Engineer: The target is a Roadblock/LAMTOR2 domain-containing protein: MVAEALDRLHDRHPGCETLAFADLSTQMVLITNAKTTFRREGLDSLCAEAALAFGTDREPAIGDGAARTVFVATRDHLRIYLRSAHEPHDVLCCVCAHDTAIDFFLQDARACLETISHDV

The starting antibody Fv, numbered sequentially along each chain, is: VH: EVQLVQSGAEVKKPGESLKISCKGSGYTSTNRWLGWVRQMPGKGLEWMGIIYLENSDTRYSPSFQGQVTISADKSITTAYLQWSSLKASDTAMYYCARGMSVTSPPDMHWGQGTLVTVSS VL: DIVMTQTPLSSPVTLGQPASISCRSSQSLLALNGRGFLYWLQQRPGQPPRLLIYEVSKRASGVPDRFSGSGAGTDFTLKISRVEAEDVGVYYCMQGLELPKTFGGGTKVEIK

The predicted pose of the binder on its target:
Amino acid sequence: MVAEALDRLHDRHPGCETLAFADLSTQMVLITNAKTTFRREGLDSLCAEAALAFGTDREPAIGDGAARTVFVATRDHLRIYLRSAHEPHDVLCCVCAHDTAIDFFLQDARACLETISHDV
Amino acid sequence: EVQLVQSGAEVKKPGESLKISCKGSGYTSTNRWLGWVRQMPGKGLEWMGIIYLENSDTRYSPSFQGQVTISADKSITTAYLQWSSLKASDTAMYYCARGMSVTSPPDMHWGQGTLVTVSS
Amino acid sequence: DIVMTQTPLSSPVTLGQPASISCRSSQSLLALNGRGFLYWLQQRPGQPPRLLIYEVSKRASGVPDRFSGSGAGTDFTLKISRVEAEDVGVYYCMQGLELPKTFGGGTKVEIK
Repeated sequence: MVAEALDRLHDRHPGCETLAFADLSTQMVLITNAKTTFRREGLDSLCAEAALAFGTDREPAIGDGAARTVFVATRDHLRIYLRSAHEPHDVLCCVCAHDTAIDFFLQDARACLETISHDV
Repeated sequence: EVQLVQSGAEVKKPGESLKISCKGSGYTSTNRWLGWVRQMPGKGLEWMGIIYLENSDTRYSPSFQGQVTISADKSITTAYLQWSSLKASDTAMYYCARGMSVTSPPDMHWGQGTLVTVSS
Repeated sequence: DIVMTQTPLSSPVTLGQPASISCRSSQSLLALNGRGFLYWLQQRPGQPPRLLIYEVSKRASGVPDRFSGSGAGTDFTLKISRVEAEDVGVYYCMQGLELPKTFGGGTKVEIK
């Protein structure tokens, strides 16, 4: 179910090669889209960056004003981290090409995350 | 130089249809989407929706979903905003704009506006 | 939706005096690498909006240095160090992070 949802999101936005659902409390990637080319070390790095971005090493940023979307542009790609509103340790880590229609992707990715986070 | 040129002012009666346009020029593919913004008389700015010109994929603000149609003709770099049945409450200034994307450079551009007046 | 709350609603200012406009967002608009998704727009009477400030603090081309933006996280400020007659108009903050894009309610700067 989660894997199928990630694969549907990737099919809609093929420029987002890697979609990884992760748990911030354990800092572990739980599942990815099937077509990701990222290896374990790269996935661990994404999850570590998500944890830094959302501040889980001290206390979760929850409530009004808390970050729910963190965007990191690099030379090679766009990294996007989405935190679930309902399960604050659930995050979606995304690696997207620079030419991605990113506003549309972010909206679809948010909907996907809230769906899979609610069902878990 | 990037320019967004909108169609002229319109005076309409309730129940009539209307389609207004926004033509882009002075660029090739540096900004692949265009947004519409409403400003009611004496009021602030309201984002209505966005269209990706290459494939006409559209997203609407929840407040405008089902109220208007946003469309495009890529061959002439033109986006449209359309009503099937105007209401007096549609009286407003309508702007098209580019460069409001999360990944856009600082190169935001606005059309000159199209005043739509709907009165009995 | 990200809610943008702008104060004051009106800022009557003596010519040559400073003006300060506040904007607060319901979510953080800052990226980890220091980029921000907060824009300031100016709308002069009878004109379309124009970009003044992008990425929280960067002035758009042709914007005088009397305009400055600052802020972090959810709290942002636009300052005009010395208001001139041409600065009369309505100023909006805007978030560029998520759809739907959202604006603050506007602050009217006027000469008293």

Analyst: All structures and binding effects here are computed, not measured.

Engineer: Gain, loss or no change from VH R59Y/VL Q27L?

Analyst: A large predicted loss. VH R59 lies against target F104, hydrogen-bonds to its backbone and to Q107, and forms a salt bridge with D108. VL Q27 only grazes the target. No reliable pose emerges; losing the arginine's network is a plausible cause, though the mutations aren't separated.

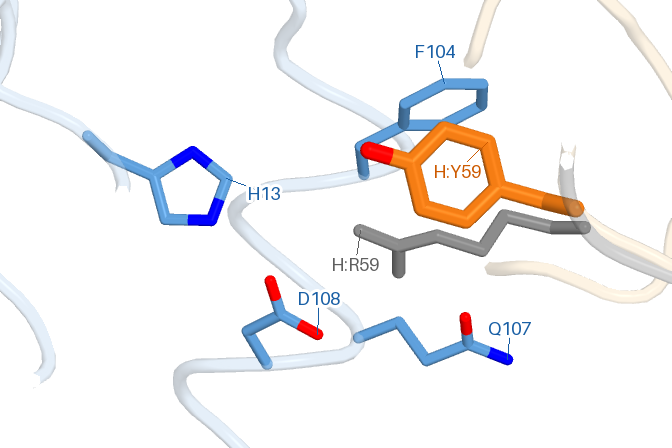
VH R59Y overlaid on the earlier pose, with the old side chain gray, the new one orange, and target H13, F104, Q107 and D108 blue. Throughout, dashed lines are the polar contacts of just the one model drawn; the text counts only contacts that most of the models share.

Engineer: Is VL L97P/L99D better, worse or the same as the incumbent, our best design so far?

Analyst: Far worse, as modelled. In CDR-L3, VL L97 touches target T69, and VL L99 rests against target D103, F104 and Q107. The design cannot be placed confidently. Aspartate may repel target D103, and proline may distort the loop.

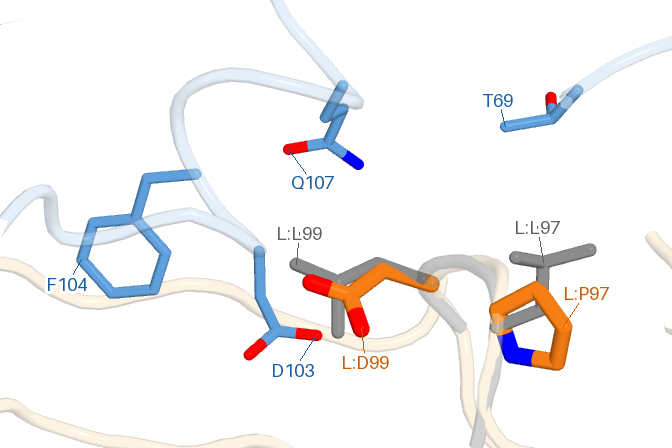
VL L97P/L99D overlaid on the earlier pose, beside target T69, D103, F104 and Q107.

Engineer: Does VH V102G weaken or strengthen the grip?

Analyst: It is predicted to weaken it. VH V102 in CDR-H3 packs against target I102 while its backbone hydrogen-bonds to target D103. Glycine only skims them. The pose shifts, and despite new contacts elsewhere, VH Y52, D57 and R59 lose their packing with target F104. The valine seems to be an anchor.

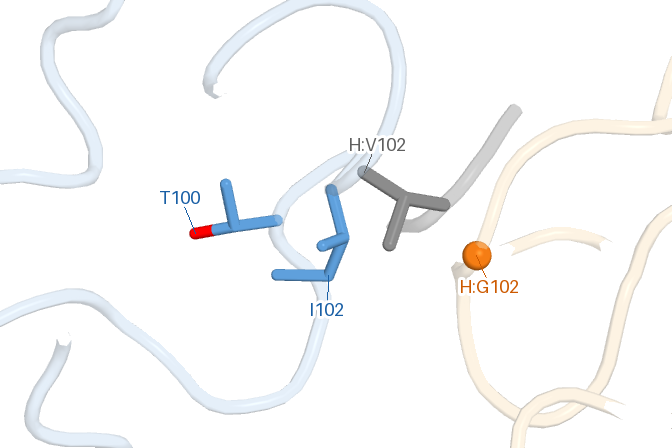
VH V102G near target T100 and I102, with the old binder overlaid on the new pose.

Engineer: Gain, loss or no change from VH I50L/D57G?

Analyst: A large computed loss. Both original CDR-H2 residues contact target F104, and the design has no dependable pose. Reshaping one side chain and removing the other may spoil the fit around that ring.

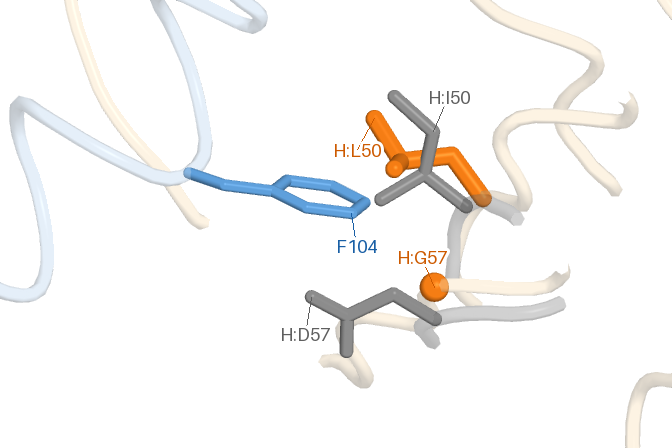
VH I50L/D57G overlaid on the earlier pose, beside target F104.

Engineer: Is VH W33L better, worse or the same?

Analyst: Better by prediction, so it becomes the incumbent. The CDR-H1 tryptophan merely brushes target D103, whereas leucine packs against target F104, and VH V102 adds packing with target D103. A smaller hydrophobic residue probably fits better here.

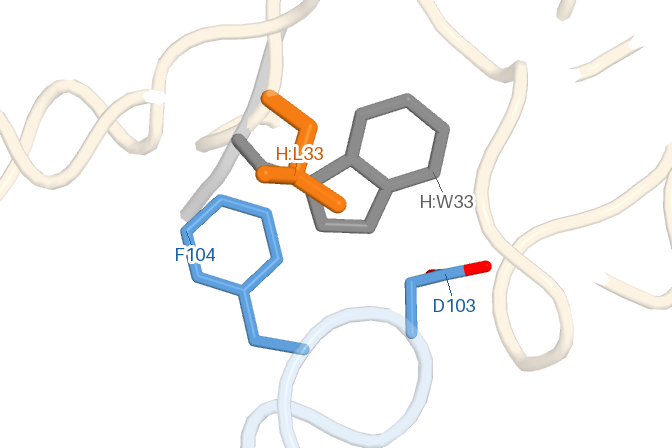
VH W33L beside target D103 and F104.

Engineer: Does VH N31D/T103Q weaken or strengthen the grip?

Analyst: It strengthens the modelled grip, and both mutations carry forward. VH Q103 keeps threonine's packing with target I102 and adds hydrogen bonds to the backbone of target T100 and I102. VL S28 and L30 also gain contacts. VH position 31 has no stable contact either way, so glutamine's longer reach is a plausible but unproven explanation.

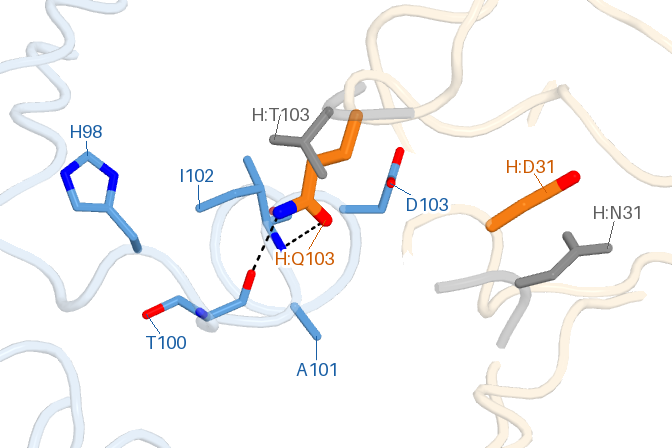
VH N31D/T103Q with target H98 and T100 to D103.

Engineer: Gain, loss or no change from VH D57M/VL S28V?

Analyst: A predicted loss. Methionine keeps the contact with target F104. In CDR-L1, valine lies along target G65 to A67 but cannot make serine's hydrogen bond to the G65 backbone. VL L32 also loses its backbone bond to target T69. Those bonds may matter more than added packing.

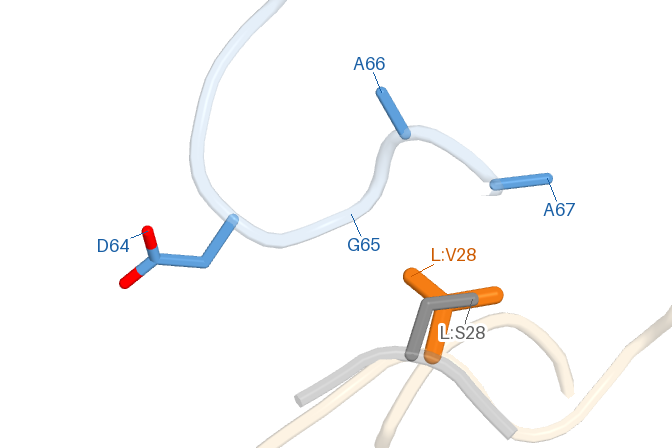
VL S28V beside target D64 to A67.

Engineer: Is VL L32T better, worse or the same as the incumbent?

Analyst: About the same by prediction, so leucine stays. It contacts target A53, F54, A67 and V70 and pairs backbones with T69. Threonine instead packs against target F71 and bonds to its backbone, while VL Q27 gains a hydrogen bond to target R68. The trade appears even.

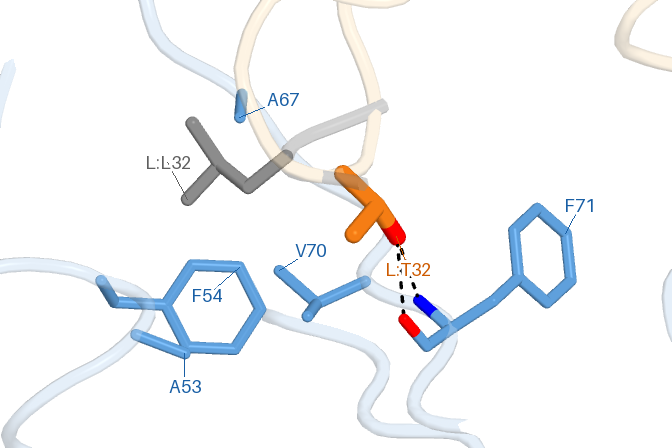
VL L32T among target A53, F54, A67, V70 and F71.

Engineer: Does VH S101D/VL N33I weaken or strengthen the grip?

Analyst: It weakens the predicted grip. VH S101 hydrogen-bonds to target D103, whereas aspartate puts a negative charge beside that acid. Isoleucine loses VL N33's contact with target F71, and neighbouring VL L32 sheds several contacts. Either mutation could be responsible.

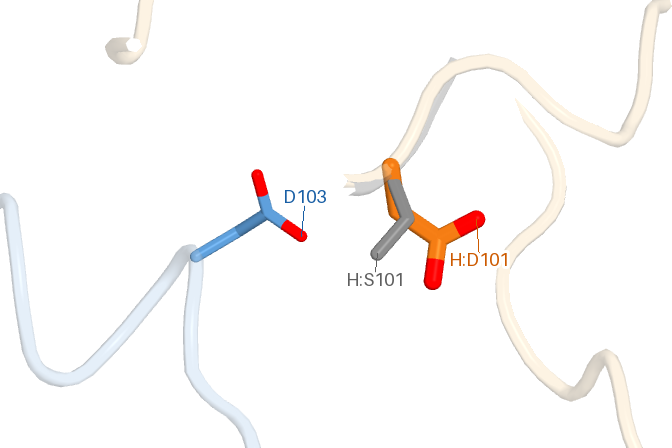
VH S101D beside target D103.

Engineer: Gain, loss or no change from VH L33E/Q103T?

Analyst: A large predicted loss, with no trustworthy pose. Glutamate replaces a leucine nestled against target D103 and F104, while threonine replaces the glutamine bonded to the target backbone. Earlier designs accommodate that threonine, so suspicion falls on the new charge.

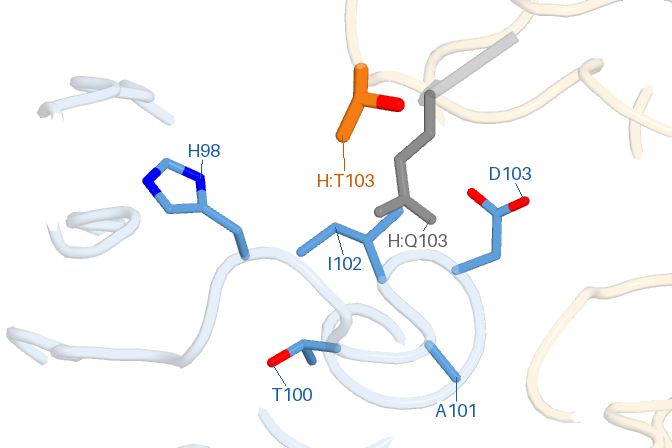
VH Q103T with target H98 and T100 to D103.

Engineer: Is VH S101G/VL N33P better, worse or the same?

Analyst: Better as modelled, making it the incumbent. Glycine gives up the hydrogen bond to target D103, and proline only grazes target F71, where asparagine packs. However, VH V102 now reaches target F71, VL A31 meets target T69, and VL Q27 bonds to target R68, though VL L32 leaves target A53. Altered backbone preferences may seat the neighbours better, but neither mutation can take sole credit.

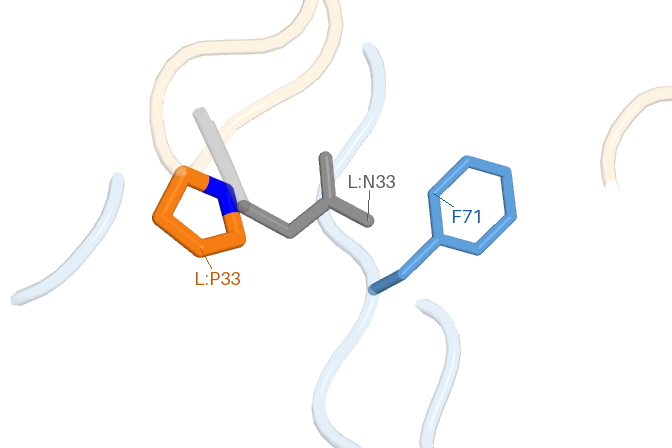
VL N33P beside target F71.

Engineer: Does VL P33L/V56I weaken or strengthen the grip?

Analyst: It is expected to weaken it. Leucine loses proline's faint touch on target F71, and VL position 56 in CDR-L2 has no lasting contact either way. VL A31 loses packing with target T69, and VL L32 with target F54 and A67. Proline may help hold CDR-L1 in shape.

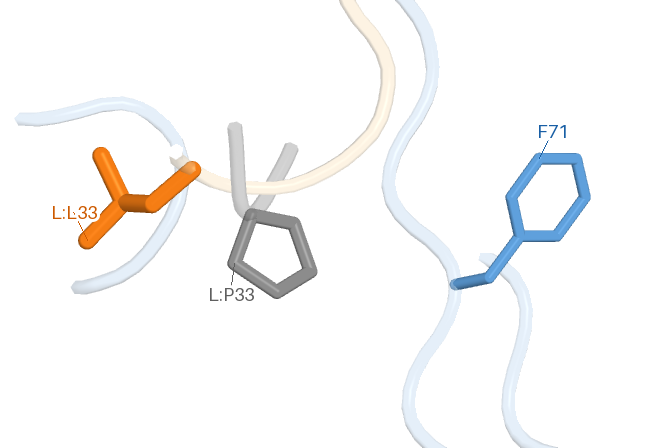
VL P33L near target F71.

Engineer: Gain, loss or no change from VH Q103S?

Analyst: Essentially no predicted change, so glutamine stays. In this incumbent it packs against target I102 without its earlier hydrogen bonds, and serine hardly reaches that residue. A long side chain seems dispensable here.

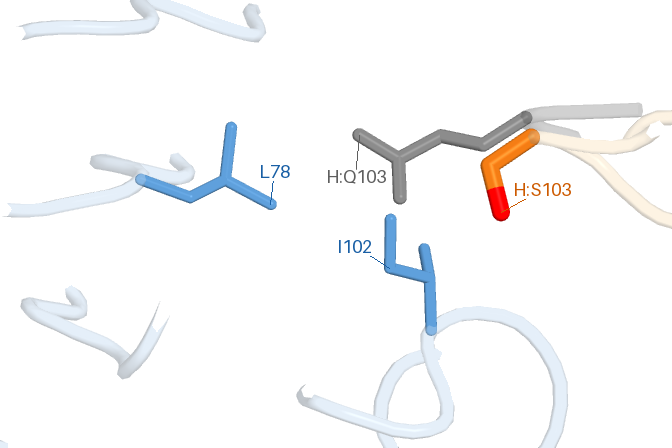
VH Q103S near target L78 and I102.

Engineer: Is VH Q103G/VL L30A better, worse or the same?

Analyst: Far worse by prediction. Glycine loses target I102, and alanine loses target A67. VL S28 also lets go of target G65, and VH R59 loses its bond to the target F104 backbone. Since serine is tolerated at VH 103, the shortened leucine or glycine's flexibility may be to blame.

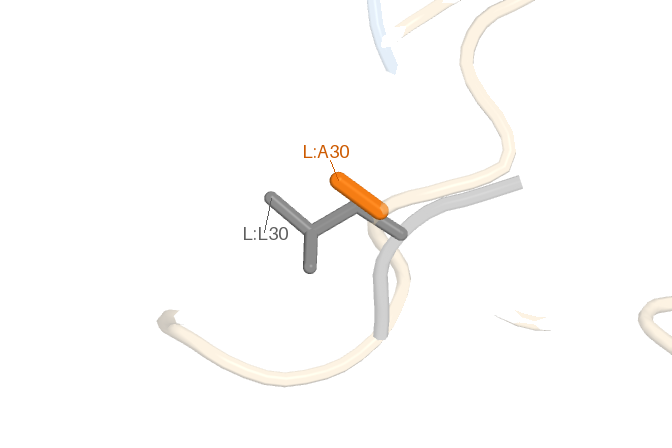
VL L30A, with the old binder overlaid on the new pose and no target residue close enough to draw.

Engineer: Does VH R59Y alone weaken or strengthen the grip?

Analyst: It weakens the computed grip. Tyrosine lies against target F104 and Q107 but forfeits both hydrogen bonds and the salt bridge to target D108. These apparently outweigh arginine's closeness to the positive target R12.

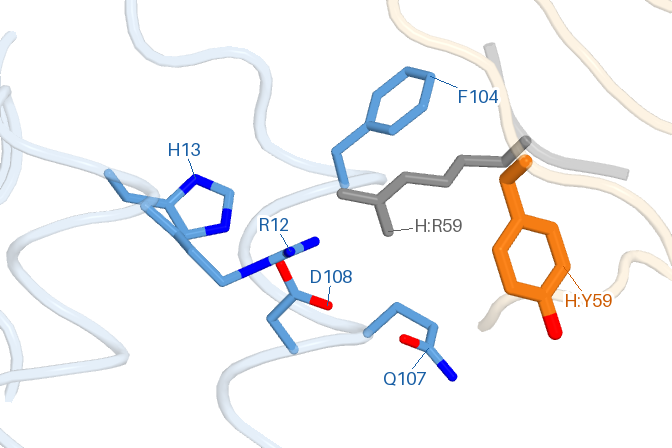
VH R59Y among target R12, H13, F104, Q107 and D108.

Engineer: Gain, loss or no change from VH L33E alone?

Analyst: A large predicted loss. Leucine's packing with target D103 and F104 gives way to a like charge beside D103, and VL Q27 and S28 lose hydrogen bonds. Repulsion and lost hydrophobic contact probably both contribute.

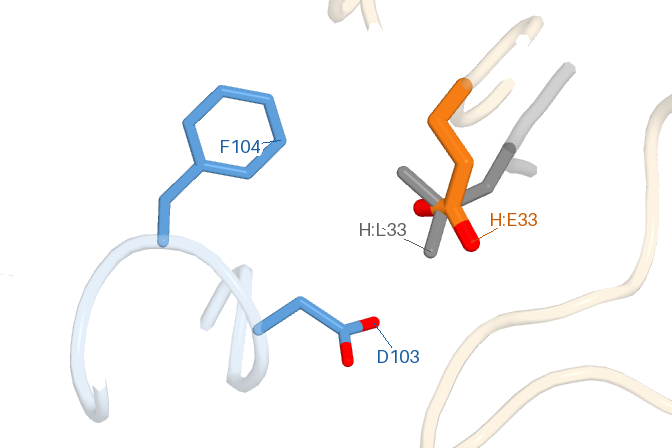
VH L33E beside target D103 and F104.

Engineer: Which design is best overall?

Analyst: The one carrying VH N31D/W33L/S101G/T103Q and VL N33P, predicted to bind far better than the start: VH: EVQLVQSGAEVKKPGESLKISCKGSGYTSTDRLLGWVRQMPGKGLEWMGIIYLENSDTRYSPSFQGQVTISADKSITTAYLQWSSLKASDTAMYYCARGMGVQSPPDMHWGQGTLVTVSS VL: DIVMTQTPLSSPVTLGQPASISCRSSQSLLALPGRGFLYWLQQRPGQPPRLLIYEVSKRASGVPDRFSGSGAGTDFTLKISRVEAEDVGVYYCMQGLELPKTFGGGTKVEIK

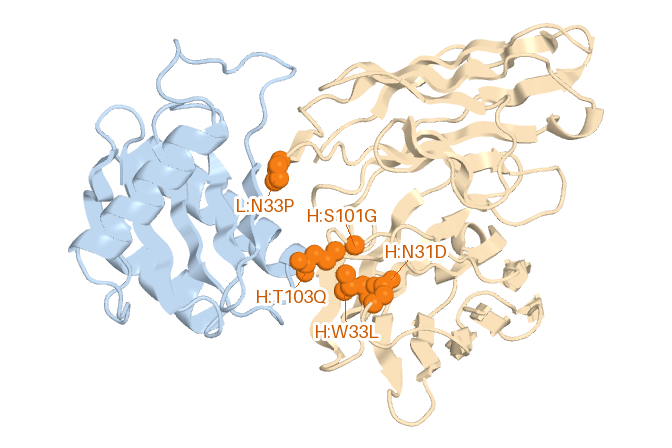
The final complex, with the target pale blue, the binder pale orange and side chains that differ from the start as orange spheres.

Engineer: What does this target want from a binder?

Analyst: The predictions favor close packing around F104 on the target's helix, supplied by VH L33, I50, Y52, D57 and R59 and VL L99. At VH 33, leucine is preferred to tryptophan or glutamate. Hydrophobic VH V102 spans target F71, I102 and D103. Complementary charges accompany this packing: VH R59 with target D108, VL K101 with target D103, and VL E98 with target R110.

Along target D64 to F71, they favor a hydrogen-bonding serine at VL 28, nonpolar contacts from VL L30, A31 and F37, leucine or threonine at VL 32, and possibly proline at VL 33. VH 103 accepts glutamine or serine. They disfavor new acidic residues near target D103, tyrosine in place of VH R59, and cutting packing side chains down to glycine or alanine.